# Shaping a minibinder around a phenylalanine

A phenylalanine sits on a loop of the bleomycin resistance protein from Gordonia, with histidines, a tyrosine and aspartates nearby. A helical minibinder of 64 residues is modelled against this patch. Every structure and every effect on binding described here is computed, with no measurement behind it.

Target: MTPSNVADARRAAQALRNSLALNGFPEPTDPQALEILSHTAGYPDWTSYSAALTAARPLFAVPVLRIFDVAAARRFYCEYLGCEVLFEHRFADDLPLYLRVCRGEIELDLSEHHGDGTPGSVVWIDATGLDALHGELRSRDHLTSIRPGIDRSAPGGPTMELIDPFHNVLRICESR

Starting binder: MSPLEMSRRLAAKIEDPEAKREAERIVRALERIEDPEELEEAARYFLLLHKKFLRRDELREIFR

The phenylalanine is the target's F91. Binder helix 2 meets it and the target's D94, L95, P96, H113 and H114, while helix 3 runs from H89 past F91 and Y98 to D116. Residues numbered 89 and above belong to the target, and lower numbers to the binder.

## Beside H89 and F91

The first variant, A42E, replaces a helix 3 alanine that only grazes the target's F91. Predicted affinity rises sharply, and this becomes the current lead. The glutamate lies against H89 and hydrogen-bonds to it, probably supplying a polar anchor that alanine is too short to offer.

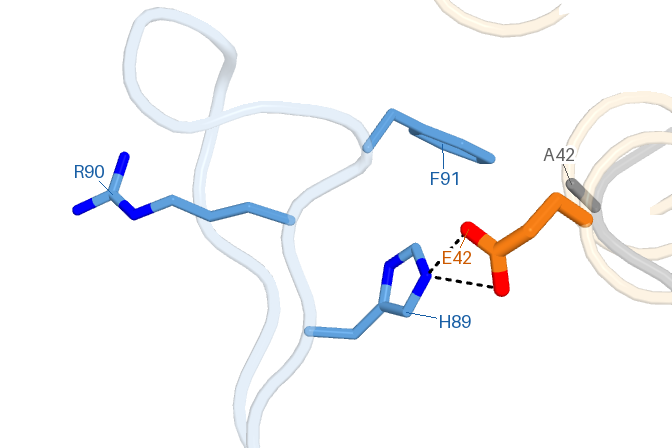
A42E near the target's H89, R90 and F91, with the old side chain gray, the new one orange and target residues blue. Each close-up shows one of several predicted models, with close polar atoms joined by dashes; a bond that most other predictions lack is treated as absent in the text.

E42Y swaps that glutamate, with its bond to H89, for an aromatic ring. The variant comes out behind in the prediction. Tyrosine rests on both H89 and F91 but makes no hydrogen bond, suggesting that ring contact is a poor substitute here.

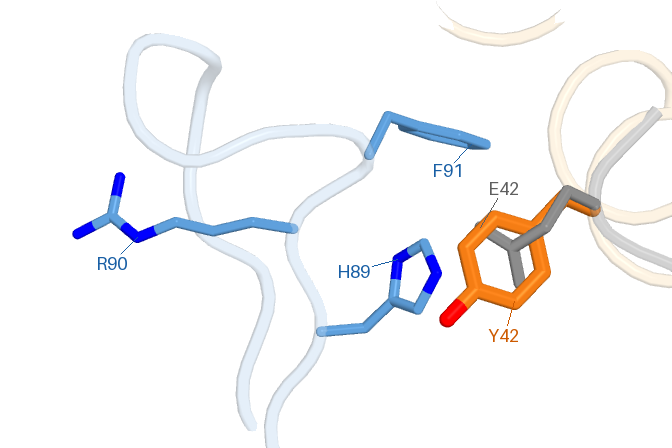
E42Y with the target's H89, R90 and F91.

## Where helix 2 meets the loops

The next variant combines E22R and F46Y. The binder's E22 touches P96 and hydrogen-bonds to the side chain and backbone of H114, while F46 leans on F91. The calculation strongly disfavors the pair and finds no reliable binding arrangement. Either the reversed charge or the added hydroxyl could be responsible.

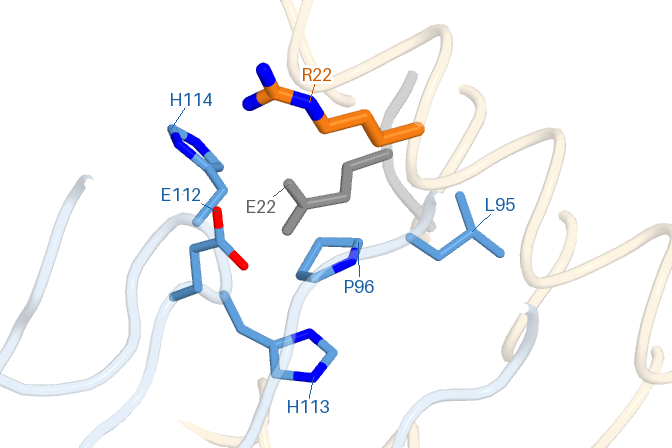
E22R with the target's L95, P96 and E112 through H114.

I26W enlarges a helix 2 isoleucine that nestles against F91 and L95. This is predicted to weaken binding greatly. The binder has no dependable placement, perhaps because the indole needs more room than this spot allows.

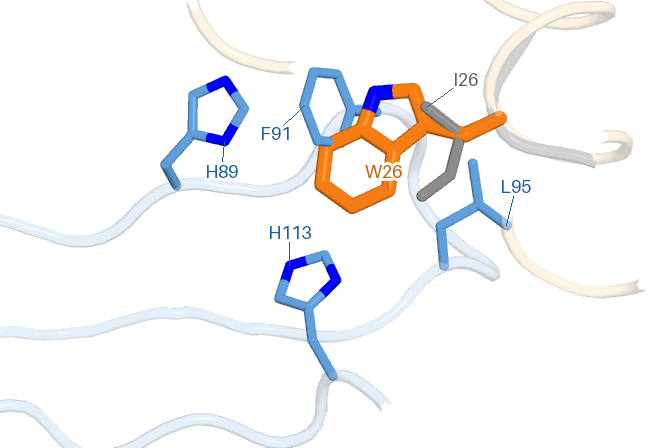
I26W, laid onto the earlier design's pose, with the target's H89, F91, L95 and H113.

## The two edges of the site

On helix 3, K52 lies along the target's G115 and D116 and forms a salt bridge with the aspartate. With K52M, the modelled interface deteriorates. Methionine merely brushes G115: it has similar reach, but lacks the positive charge that this acidic loop seems to reward.

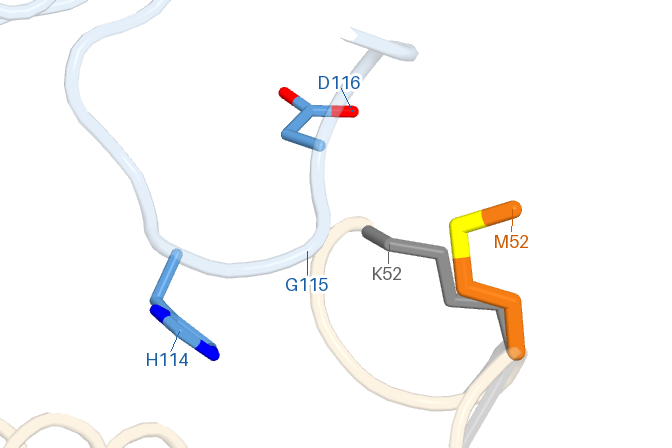
K52M beside the target's H114, G115 and D116.

At the opposite edge, E42R reverses the charge of the glutamate that lies against H89 and bonds to it. Predicted affinity falls steeply. Arginine still hydrogen-bonds to H89 but no longer packs against it, so a bond alone appears insufficient. Fit probably matters too, and a positive charge may be unwelcome near the target's R90.

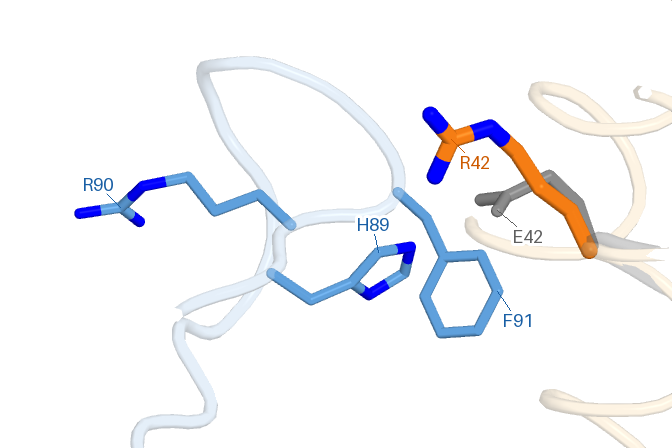
E42R with the target's H89, R90 and F91.

## Around H113 and H114

A19M lengthens a helix 2 alanine that scarcely reaches H114. The mutation is disfavored by the calculation. Methionine does settle against H114, but the binder's K52 loses its contact with G115, so the extra bulk may disturb the fit along this loop.

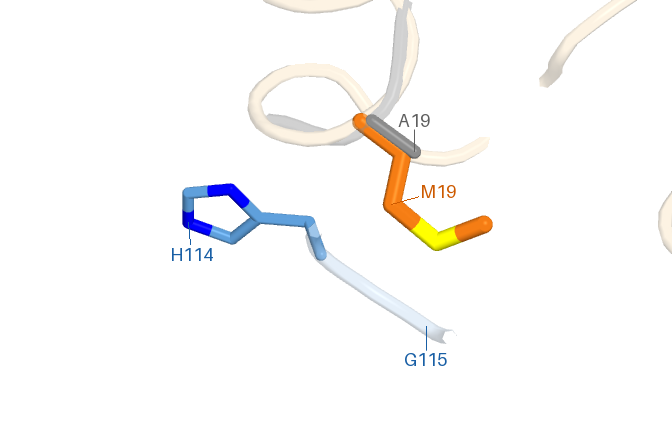
A19M next to the target's H114 and G115.

H50Y changes a helix 3 histidine that has no consistent contact with the target. The modelled interface improves, making this the current lead. Tyrosine packs against H113 and hydrogen-bonds to it, probably thanks to its longer reach. Nearby, F53 gains contact with H114, and K52 bonds to the backbone of G115, losing its packing on D116 but keeping the salt bridge.

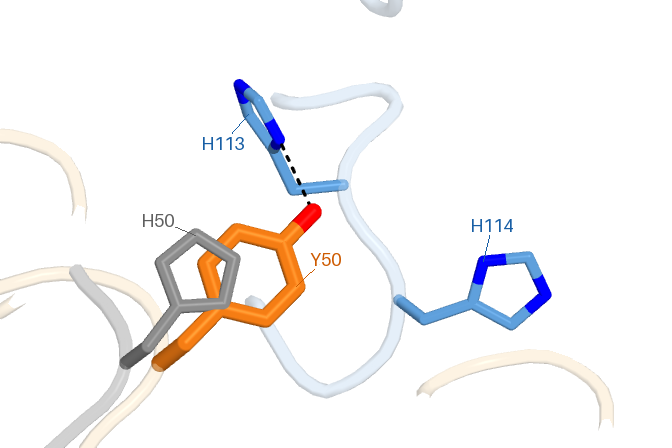
H50Y with the target's H113 and H114.

## The hydrophobic center

F46L replaces a binder ring that rests on F91 with a smaller, branched side chain. It comes out behind in the prediction. Leucine makes no lasting target contact and the binder adopts a different pose, which suggests that the two phenylalanines help set its orientation.

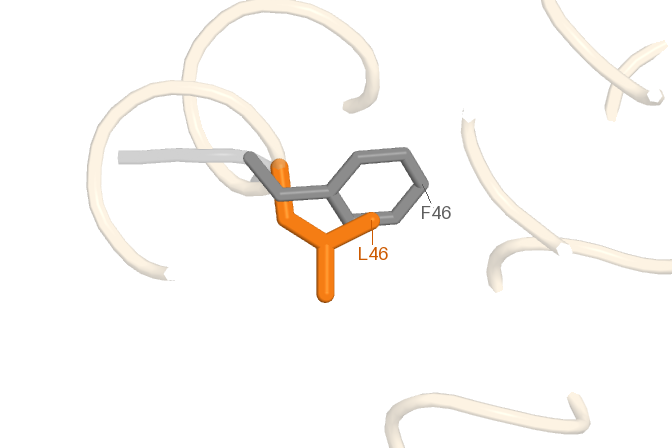
F46L, with the old binder laid onto the new pose and no target residue close enough to draw.

The binder's L49 sits among the rings of F91, Y98 and H113, and L49D puts a carboxylate there. The calculation disfavors this heavily and yields no trustworthy complex. A likely reason is the cost of shielding a charge from water while giving up leucine's hydrophobic contacts.

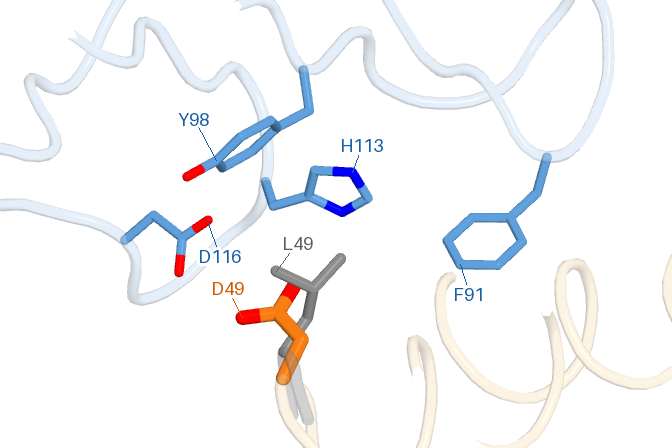
L49D among the target's F91, Y98, H113 and D116.

## Along helix 3 and its neighbors

A19F and F53S add a ring on helix 2 and remove one from helix 3. Beforehand, A19 just skims H114, and F53 covers H114 and G115. Together they are predicted to weaken binding. F19 now touches both target residues, but S53 holds no contact, and K52 loses its bond to the G115 backbone. The relocated ring apparently fails to compensate, though the two effects cannot be separated.

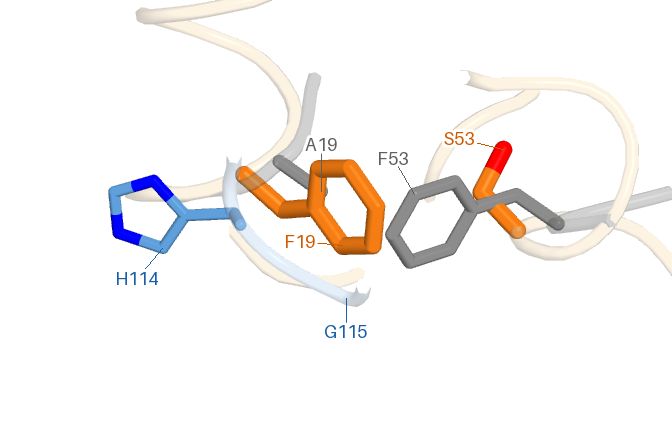
A19F and F53S beside the target's H114 and G115.

L47A trims a helix 3 leucine that has no regular partner on the target. Predicted affinity is essentially unchanged, and the current lead stays. Alanine also makes no steady contact, and although the binder's A29 now touches F91, position 47 seems to contribute little.

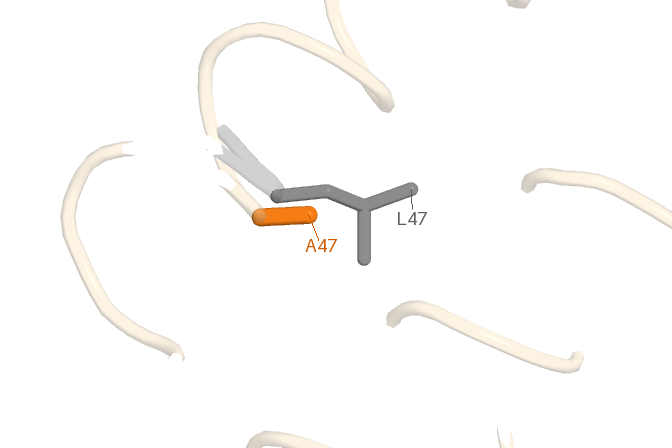
L47A, with no target residue near enough to be drawn.

Y50A and K52E alter both the tyrosine bonded to H113 and the lysine that engages G115 and D116. The variant comes out far behind in the prediction, with no convincing pose. Alanine cannot replace the tyrosine's bond, and glutamate would be expected to repel D116, but their shares of the loss are unknown.

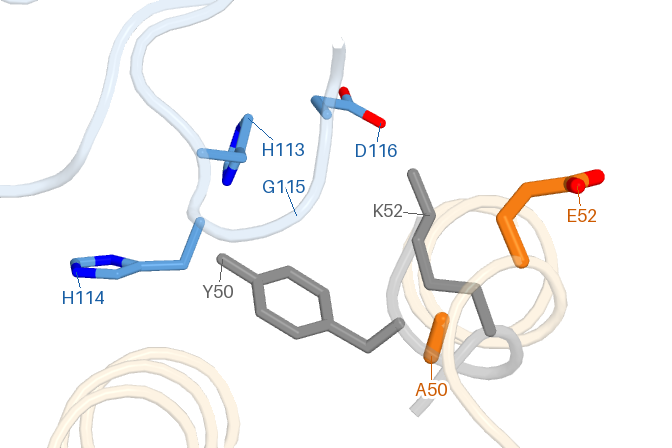
K52E and Y50A, laid onto the earlier design's pose, with the target's H113 through D116.

Another pair is E42V and Y50K. In the current lead, E42 bonds to H89 and touches both H89 and F91, while Y50 bonds to and rests on H113. The modelled interface deteriorates. Valine keeps only the F91 contact, and lysine keeps only the hydrogen bond. The binder's L49 also loses H113, although E22 gains it. Weaker engagement of either histidine could account for the result.

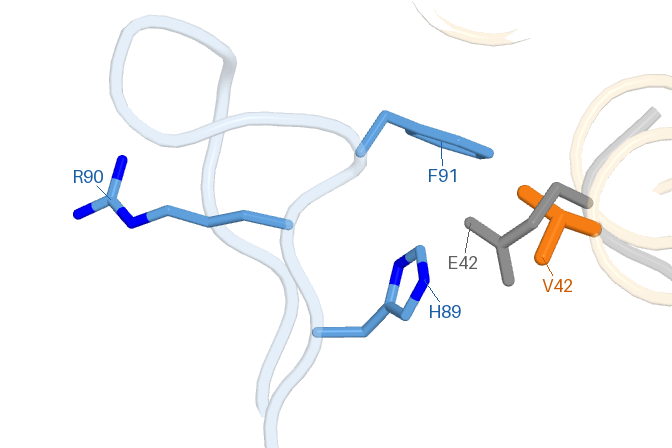
E42V near the target's H89, R90 and F91.

## Across the loops from L95 to D116

E22W and Y45F come together. The binder's E22 touches P96 and hydrogen-bonds to H114, and Y45 lies on H89 and F91. The combination is favored by the calculation and becomes the current lead. Tryptophan spreads over L95 and P96, while F45 keeps the tyrosine's contacts and adds Y98. The bonds from E22 and E18 to H114 disappear, as does the contact between I26 and L95. Better hydrophobic coverage plausibly outweighs those losses, but neither mutation can be credited alone.

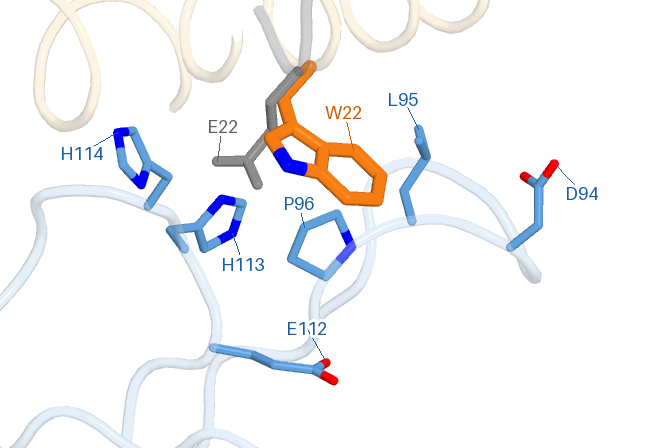
E22W with the target's D94, L95, P96 and E112 through H114.

K52I replaces the lysine that lies on G115, bonds to its backbone and pairs with D116. Predicted affinity falls. Isoleucine hardly reaches G115 and loses both polar links. As with methionine, a nonpolar side chain seems ill suited to this loop.

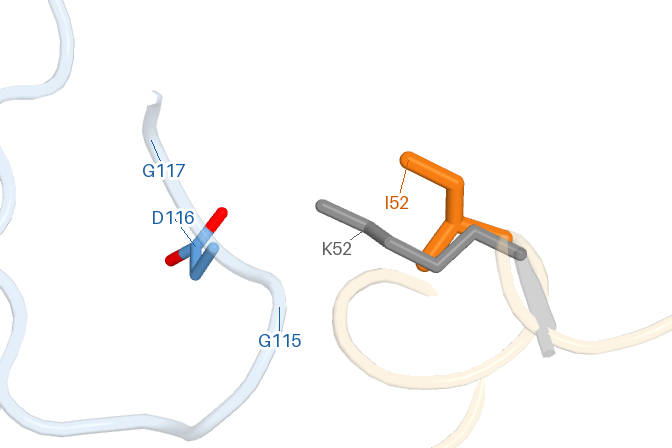
K52I beside the target's G115, D116 and G117.

## What the target asks of a binder

The best design overall carries E22W, A42E, Y45F and H50Y. Its interface is modelled with confidence, and it comes out far ahead of the starting binder in the prediction.

Final binder: MSPLEMSRRLAAKIEDPEAKRWAERIVRALERIEDPEELEEEARFFLLLYKKFLRRDELREIFR

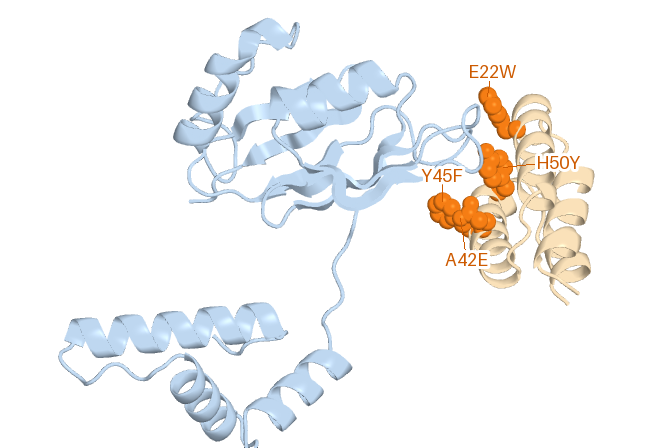
The final complex, with the target pale blue, the binder pale orange and side chains that differ from the start as orange spheres.

The predictions favor a hydrophobic collar around the target's F91, formed by the binder's I26, L30, F45, F46 and L49. Within it, they prefer a ring at 46, a nonpolar residue at 49 and moderate size at 26. W22 extends that surface over L95 and P96, though it is supported only in combination with F45.

Around this center, the calculations favor matched polar partners. Glutamate at 42 and tyrosine at 50 each pack against and hydrogen-bond to a target histidine, H89 and H113 respectively, and lysine at 52 pairs with D116. The binder's R25 bridges to D94 and F53 rests on H114, but neither is tested on its own.

The changes to avoid, by these predictions, are tryptophan at 26, arginine or tyrosine at 42, leucine at 46, aspartate at 49 and nonpolar residues at 52. Extra bulk at 19 is also disfavored, even though it adds contact with the target.